# Editing a minibinder against a Streptomyces TetR/AcrR family protein

The starting design is a 64-residue minibinder that lays two helices and an acidic tail across its target, a TetR/AcrR family transcriptional regulator C-terminal domain-containing protein from Streptomyces.

Target sequence: MRYCGRLLQLLLWSSSLRTLRMGIAEAERVPEIASGYHEAVFEAPTARISAYVSQTWGMTPEEARDTAQAIVGRTVHPELVQALLGTRKPIAEHPDKTALATDVDLNRIAASVRQLLPGKPTHS

Starting binder: MSEEELEAERKRVIDLLRRLYRVAKASGHAGGLTLEEVEEVAQAIWEVVFAPDSDDDDFDLDLD

The predicted pose of the binder on its target:
């Protein structure tokens, strides 16, 4: 949960949002840069969560990957889209702080993770 | 991940965002960002996404 909260805080940080908008603006011209950004910011967190979930809940690699993708999706939506479109205020606080910004809704993220990992059954 | 692999990821992310900044600035899409700001974002991505958690395990998915 704290990792997901830190990920959302990073994505909602004003400098991060401005950089992501820059990447979106260039995506058609330089798709390999946009792909690299997606890898660094979305795929890498998914892979890290997948490894943790696989190890901790005993899922198959495929189940762990699918669960991790869902966790990341539920972590960032709708806040990221809102912030990119300017309908949500960005977070001013740098994401390296030990405490999460109050604008990060940990309760929403926790509820989503709880639904996705409700005491997962043993690996079959 | 080894210390060497972590440094390689850090360099990769920084170089990626420097390249993005260069292309975007040439196109007029940098939006007033400076290279320093973009490098700070790259460092923050590395710290949040790739850097190892403390022994307190910030990675805990357990609910409040």
């Amino acid at each position: 949960m704290r990792y997901c909260g830190r990920l959302l805080q990073l994505l909602l940080w004003s400098s991060s949002l401005r950089t992501l908008r820059m990447g979106i603006a260039e995506a058609e011209r330089v798709p390999e840069i946009a792909s690299g950004y997606h890898e660094a910011v979305f795929e890498a967190p998914t892979a890290r969560i997948s490894a943790y979930v696989s190890q901790t809940w005993g899922m198959t690699p495929e189940e762990a990957r699918d669960t991790a993708q869902a966790i990341v999706g539920r972590t960032v939506h709708p806040e990221l889209v809102q912030a990119l479109l300017g309908t949500r205020k960005p977070i001013a606080e740098h994401p390296d702080k030990t405490a999460l910004a109050t604008d990060v809704d940990l309760n929403r993220i926790a509820a989503s993770v709880r639904q996705l990992l409700p005491g997962k059954p043993t690996h079959s | 991940m080894s210390e060497e692999e972590l440094e390689a990821e850090r360099k990769r992310v920084i170089d990626l965002l420097r390249r993005l900044y260069r292309v975007a600035k040439a196109s007029g899409h940098a939006g007033g960002l400076t290279l320093e700001e973009v490098e700070e974002v790259a460092q923050a991505i590395w710290e949040v996404v790739f850097a190892p958690d403390s022994d307190d395990d910030d990675f805990d998915l357990d609910l409040d």

On the binder's first helix, L16, L17, L20, Y21 and A24 cover a patch that includes target T19, M22, I33 and Y37. In the following loop, binder H29 hydrogen bonds to target E26. The second helix sets V41, A44, I45 and V48 against a surface including target L10 and W13, and the tail puts F59 among target Y3, R48, I49 and Y52.

All structures and binding effects here come from computational prediction, with no laboratory measurement behind them. Each candidate is built on and compared with the best design so far, called the template.

## 1. H29N/E47R

Predicted binding after H29N/E47R is better than that of the starting design. In the loop, N29 keeps histidine's hydrogen bond to target E26 and still touches A25. On the second helix, E47 hardly reaches the target, whereas R47 forms a salt bridge with target D96. Charge pairing is a plausible benefit, but either edit could be responsible. Both enter the template.

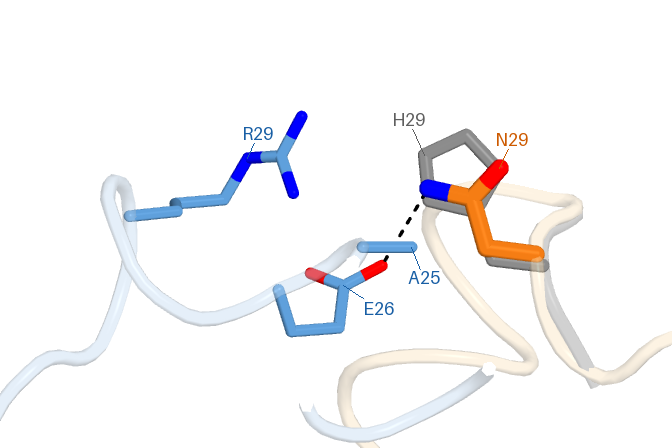
H29N beside target A25, E26 and R29, with the old side chain gray, the new one orange and target residues blue. Only one of the repeated predictions is pictured each time, with dashes for its possible hydrogen bonds; the description keeps to bonds found in a majority of the models.

## 2. F59I

Introduced into the tail, F59I gives a predicted affinity that is conserved. Isoleucine gives up the ring's contact with target R48 but still meets Y3, I49 and Y52, so a branched hydrophobic side chain seems sufficient. The template keeps F59.

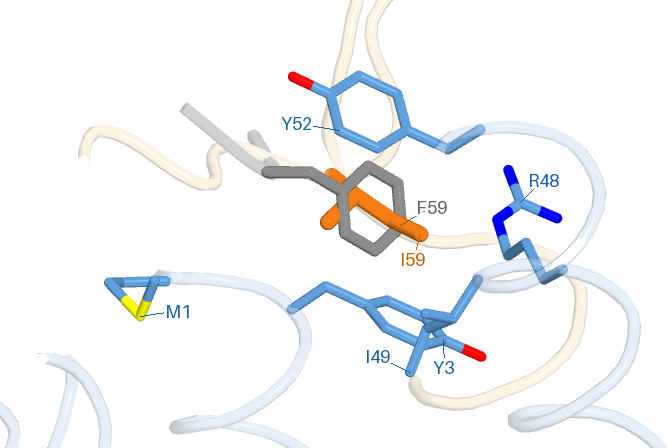
F59I with target Y3, R48, I49 and Y52.

## 3. V23L/N29F

Swap in V23L/N29F and the design ends up a far weaker binder in the prediction. On the first helix, L23 keeps valine's contact with target V30 but loses E26. F29 rests against target A25 and R29, and its ring cannot replace asparagine's hydrogen bond to E26. Losing that polar anchor may be the cost, though the edits are not separated. Neither is kept.

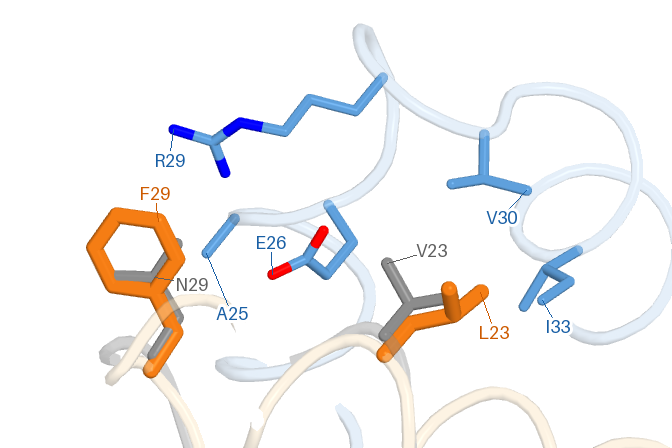
N29F and V23L with target A25, E26, R29, V30 and I33.

## 4. D60N

Think of D60N as a neutral edit for predicted binding. In the tail, D60 only grazes target M1, while N60 makes a backbone-to-backbone hydrogen bond with it. That bond needs no particular side chain, and the charge appears unimportant. The template stands.

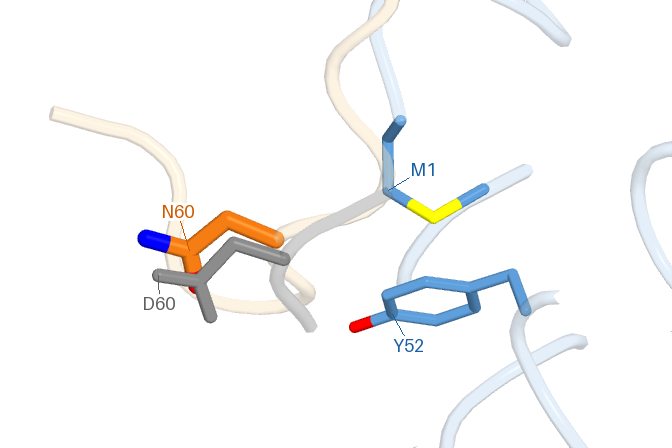
D60N near target M1 and Y52.

## 5. V23R/V48Y

Modelled binding after V23R/V48Y is worse than the template's. R23 touches target V30 but no longer E26. On the second helix, Y48 trades valine's contact with target R6 for hydrogen bonds to the backbone of P95, D96 and K97. Meanwhile, binder A44 loses target W13 and binder I45 loses target L10. The bulky ring may disturb the helix's seating, although R23 could also contribute. Both are dropped.

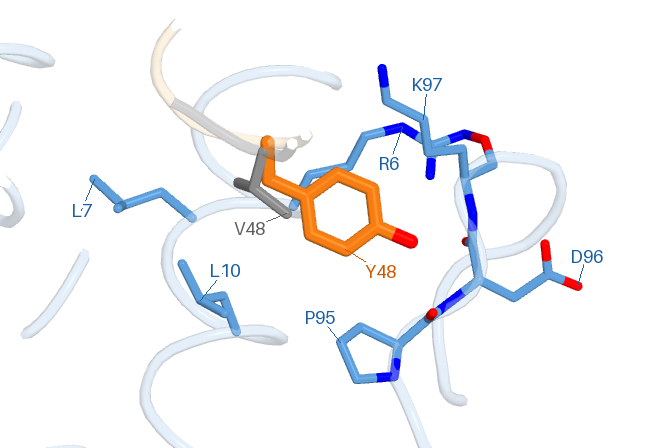
V48Y with target R6, L10, P95, D96 and K97.

## 6. Y21P/E40D

Y21P/E40D leaves the predicted affinity severely compromised. Binder Y21 lies against target M22, but P21 has no lasting contact. On the second helix, D40 packs against target W13 and hydrogen bonds to H94, both of which E40 only brushes. Proline is the likelier culprit, since it disrupts helical hydrogen bonding and binder L16, R19 and L20 also lose contacts. The pair is discarded.

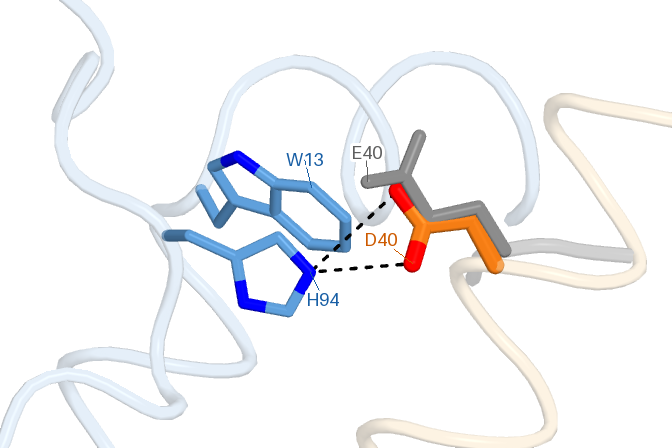
E40D with target W13 and H94.

## 7. L33S

With L33S swapped in, the design is expected to bind much like the template. Leucine in this loop covers target R18 and M22, which serine scarcely reaches. Binder E37 gains a hydrogen bond to target S15, possibly compensating. L33 stays.

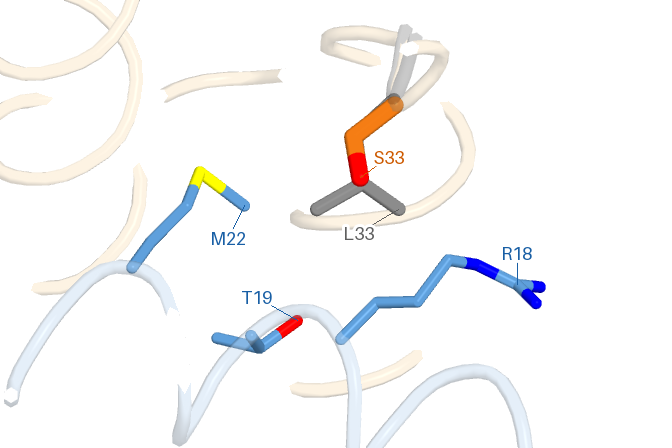
L33S with target R18, T19 and M22.

## 8. V13N

V13N counts as a downgrade to predicted binding. Both side chains only skim target A40, so direct contacts do not explain it. Asparagine is more polar and a poor helix former, and may unsettle the first helix, where L20 loses target Y37. The template retains V13.

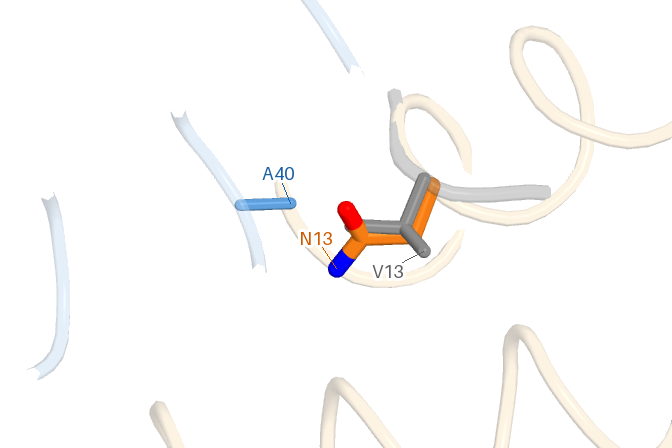
V13N near target A40.

## 9. I45V/L63W

Computed binding after I45V/L63W is on par with the template's. On the second helix, V45 keeps isoleucine's contacts with target L10 and V41 and adds A40. Near the tail's end, L63 touches target M1 and bonds to R114 through the backbone, whereas W63 lies against W57, R114 and P121. Binder L61 loses target W57 and L117, so the tail may simply be exchanging contacts. Neither edit is adopted.

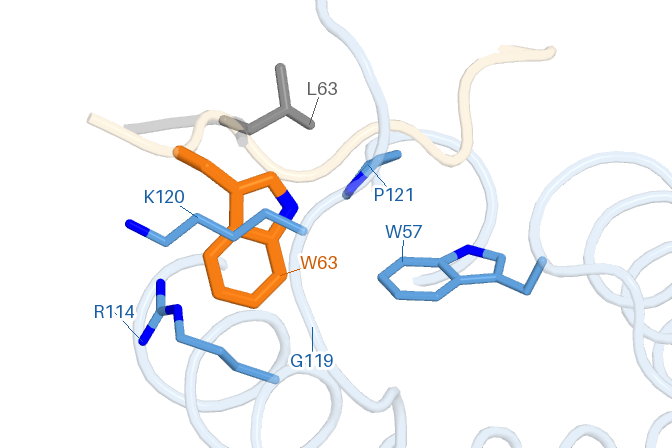
L63W with target W57, R114 and P121, the old binder overlaid on the new pose.

## 10. G32A

Placed in the loop between the helices, G32A preserves the predicted affinity. Glycine is marginally in touch with target R18, and alanine has no consistent partner. The loop apparently accepts a methyl group without using it, and G32 remains.

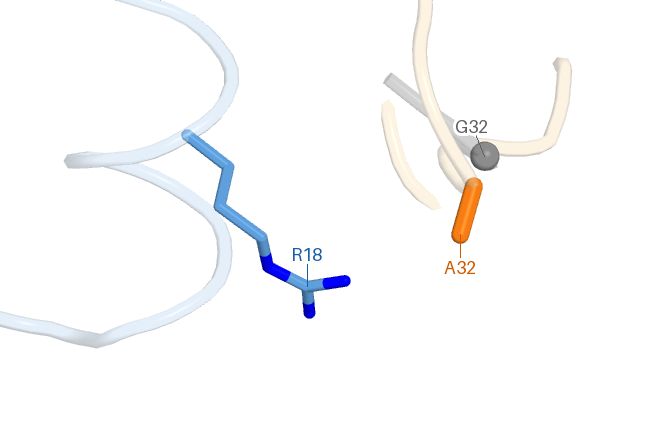
G32A near target R18.

## 11. D57E/L63F

Put D57E/L63F into the tail and the modelled binding stays level with the template's. E57 preserves aspartate's salt bridge to target R48, as suits a longer side chain of equal charge. F63 loses leucine's contact with target M1 and just grazes R114. The template is unchanged.

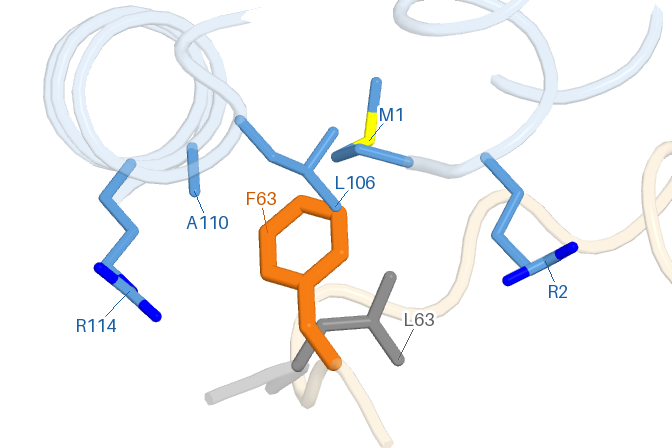
L63F with target M1, R2, L106, A110 and R114.

## 12. R19S/V23W

R19S/V23W amounts to a neutral change in predicted binding. On the first helix, shortening R19 to serine removes most of its contact with target I33. W23 gives up valine's contact with target E26 but spreads over R29, V30 and I33, perhaps covering what arginine leaves bare. Neither carries forward.

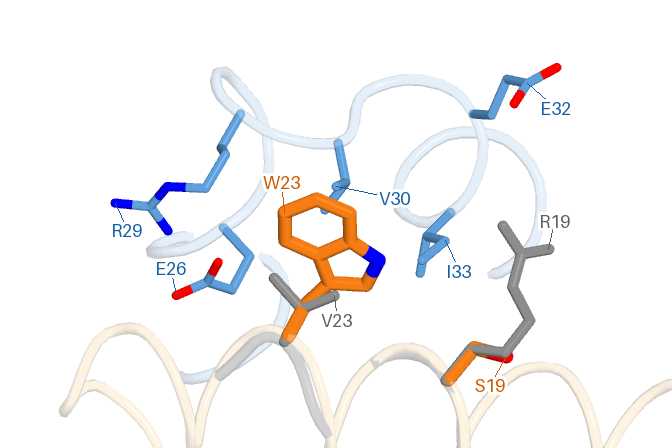
V23W and R19S with target E26, R29, V30, E32 and I33.

## 13. V23A/D57S

Binding after V23A/D57S is predicted to match the template's. A23 still touches target V30, though not E26, and S57 forfeits the salt bridge to target R48. With both alanine and tryptophan tolerated at binder position 23, suspicion in candidates 3 and 5 shifts toward N29F and V48Y. The template stays put.

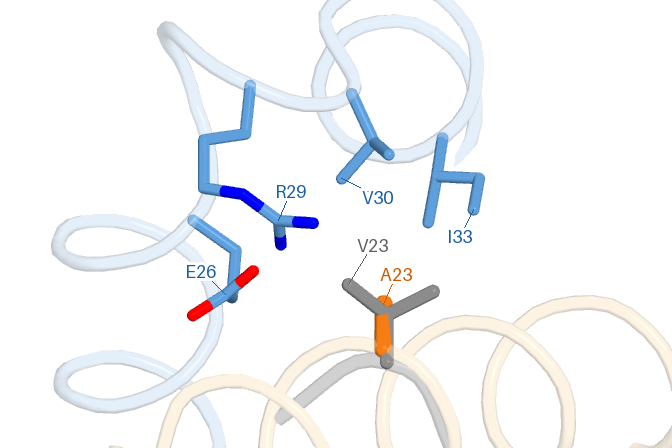
V23A with target E26, R29, V30 and I33.

## 14. D57Q

On its own, D57Q gives an expected affinity that is about the same. Uncharged glutamine replaces the salt bridge to target R48 with a glancing contact. As with serine, the missing charge pair seems to cost little, perhaps because the tail is flexible. D57 is retained.

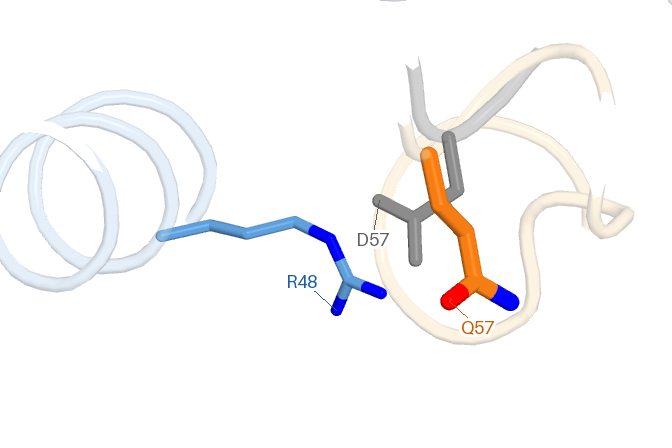
D57Q near target R48.

## 15. Y21R/N29P

Swap in Y21R/N29P and the predicted result is a much weaker binder. Neither new residue holds a contact, so binder position 21 loses target M22, and position 29 loses target A25 and the hydrogen bond to E26. Binder L20 also slips off M22 and E26. Each position has now featured in another large drop, always with a partner edit, so the blame cannot be divided. Both edits are set aside.

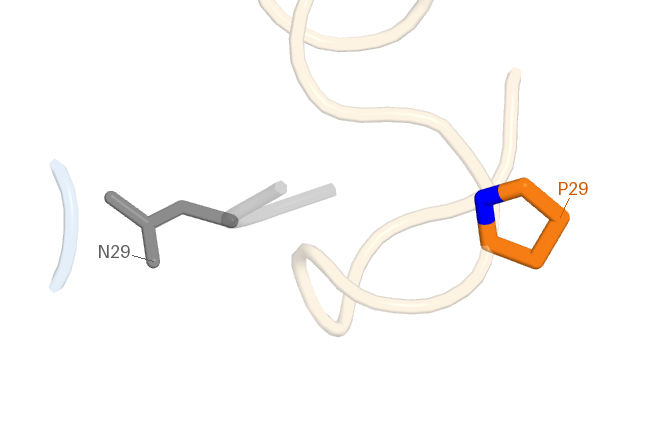
N29P with the old binder overlaid on the new pose and no target residue near enough to draw.

## 16. L33A

Think of L33A as making no real difference to computed binding. Alanine loses leucine's packing on target R18 and only brushes M22, while binder E37 again picks up target S15. Together with serine, this suggests the large side chain is dispensable. The template keeps leucine.

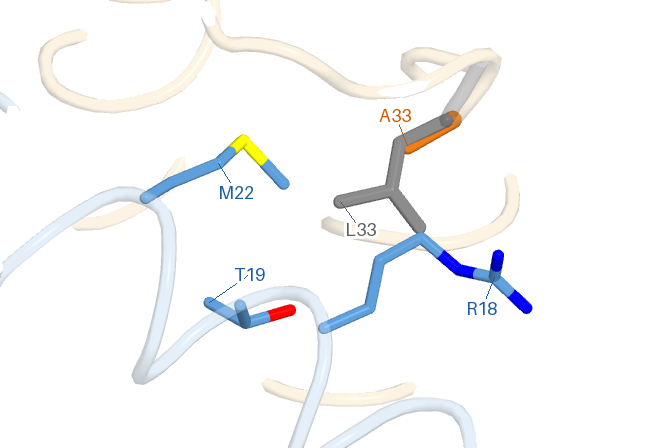
L33A with target R18, T19 and M22.

## 17. V48T

Predicted binding after V48T is better than the template's. Threonine keeps valine's contacts with target R6 and L10 but drops P95. Binder D58 gains a backbone hydrogen bond with target Y3, while binder R47 loses its salt bridge to D96. A valine-sized side chain with a hydroxyl may suit this border between a leucine and an arginine, but the contacts do not clearly explain the gain. V48T joins the template.

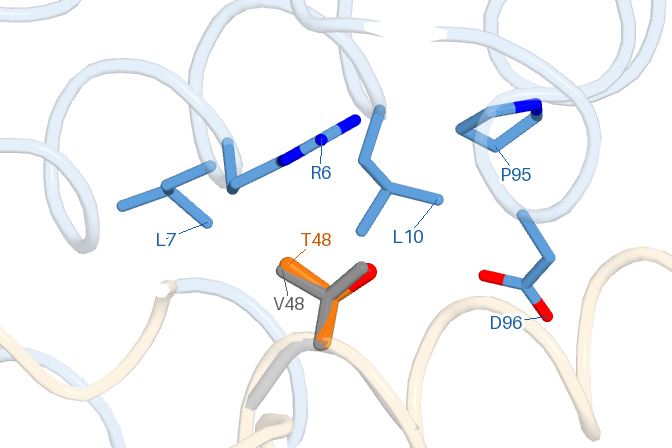
V48T with target R6, L10, P95 and D96.

## 18. D55E/L63F

Introduced into the tail, D55E/L63F leaves the predicted affinity essentially unchanged. E55 keeps aspartate's backbone hydrogen bond to target R2 and adds packing and a salt bridge there. L63, which in this template touches target L106, N107 and A110, becomes a phenylalanine against M1 and A110. Again, rearranged tail contacts bring no clear benefit, and neither edit is kept.

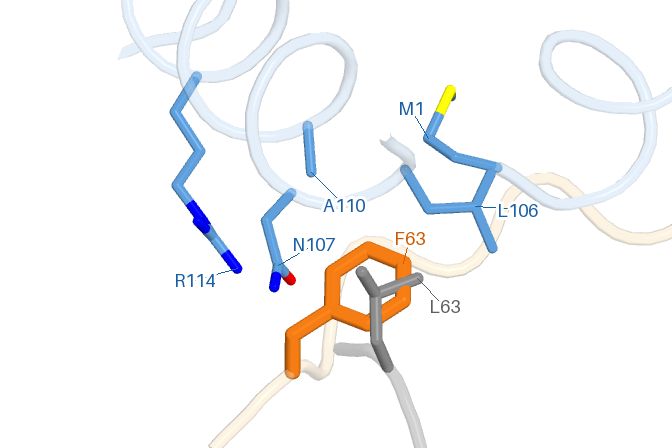
L63F with target M1, L106, N107, A110 and R114.

## The final design and what this target wants

The best design is candidate 17, carrying H29N/E47R/V48T. It is predicted to bind better than the start, with a confidently modelled interface.

Final binder: MSEEELEAERKRVIDLLRRLYRVAKASGNAGGLTLEEVEEVAQAIWRTVFAPDSDDDDFDLDLD

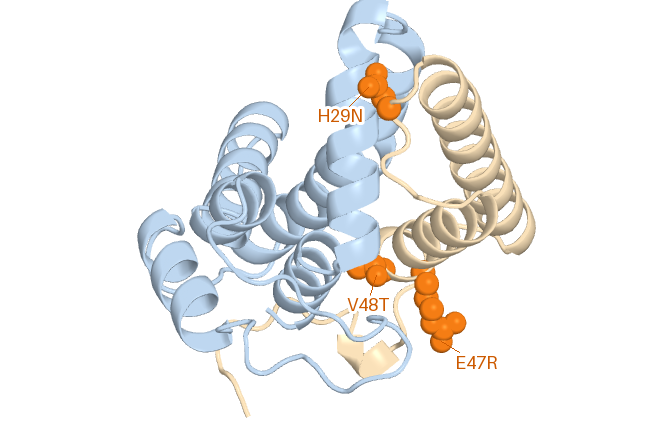
The final complex, with the target pale blue, the binder pale orange and side chains that differ from the start as orange spheres.

The predictions favor an intact first helix that presents hydrophobic L16, L17, L20 and A24 to the target patch around M22, I33 and Y37, although those binder residues were never varied. They also favor keeping Y21 against target M22 and a hydrogen-bonding residue such as N29 beside target E26, with evidence from paired edits only.

On the second helix, binder V41, A44 and a branched hydrophobic residue at 45 cover target W13 and L10. Compact threonine at 48 is the one improvement traced to a single edit. R47 arrives with an improvement, but its salt bridge looks optional. In the tail, position 59 accepts phenylalanine or isoleucine against target Y3, I49 and Y52.

Binder positions 19, 32, 33, 55, 57, 60 and 63 tolerate the substitutions tried, and extra contacts there bring no predicted gain. The predictions argue against asparagine at 13 and, less directly, against proline or arginine at 21, phenylalanine or proline at 29, and tyrosine at 48.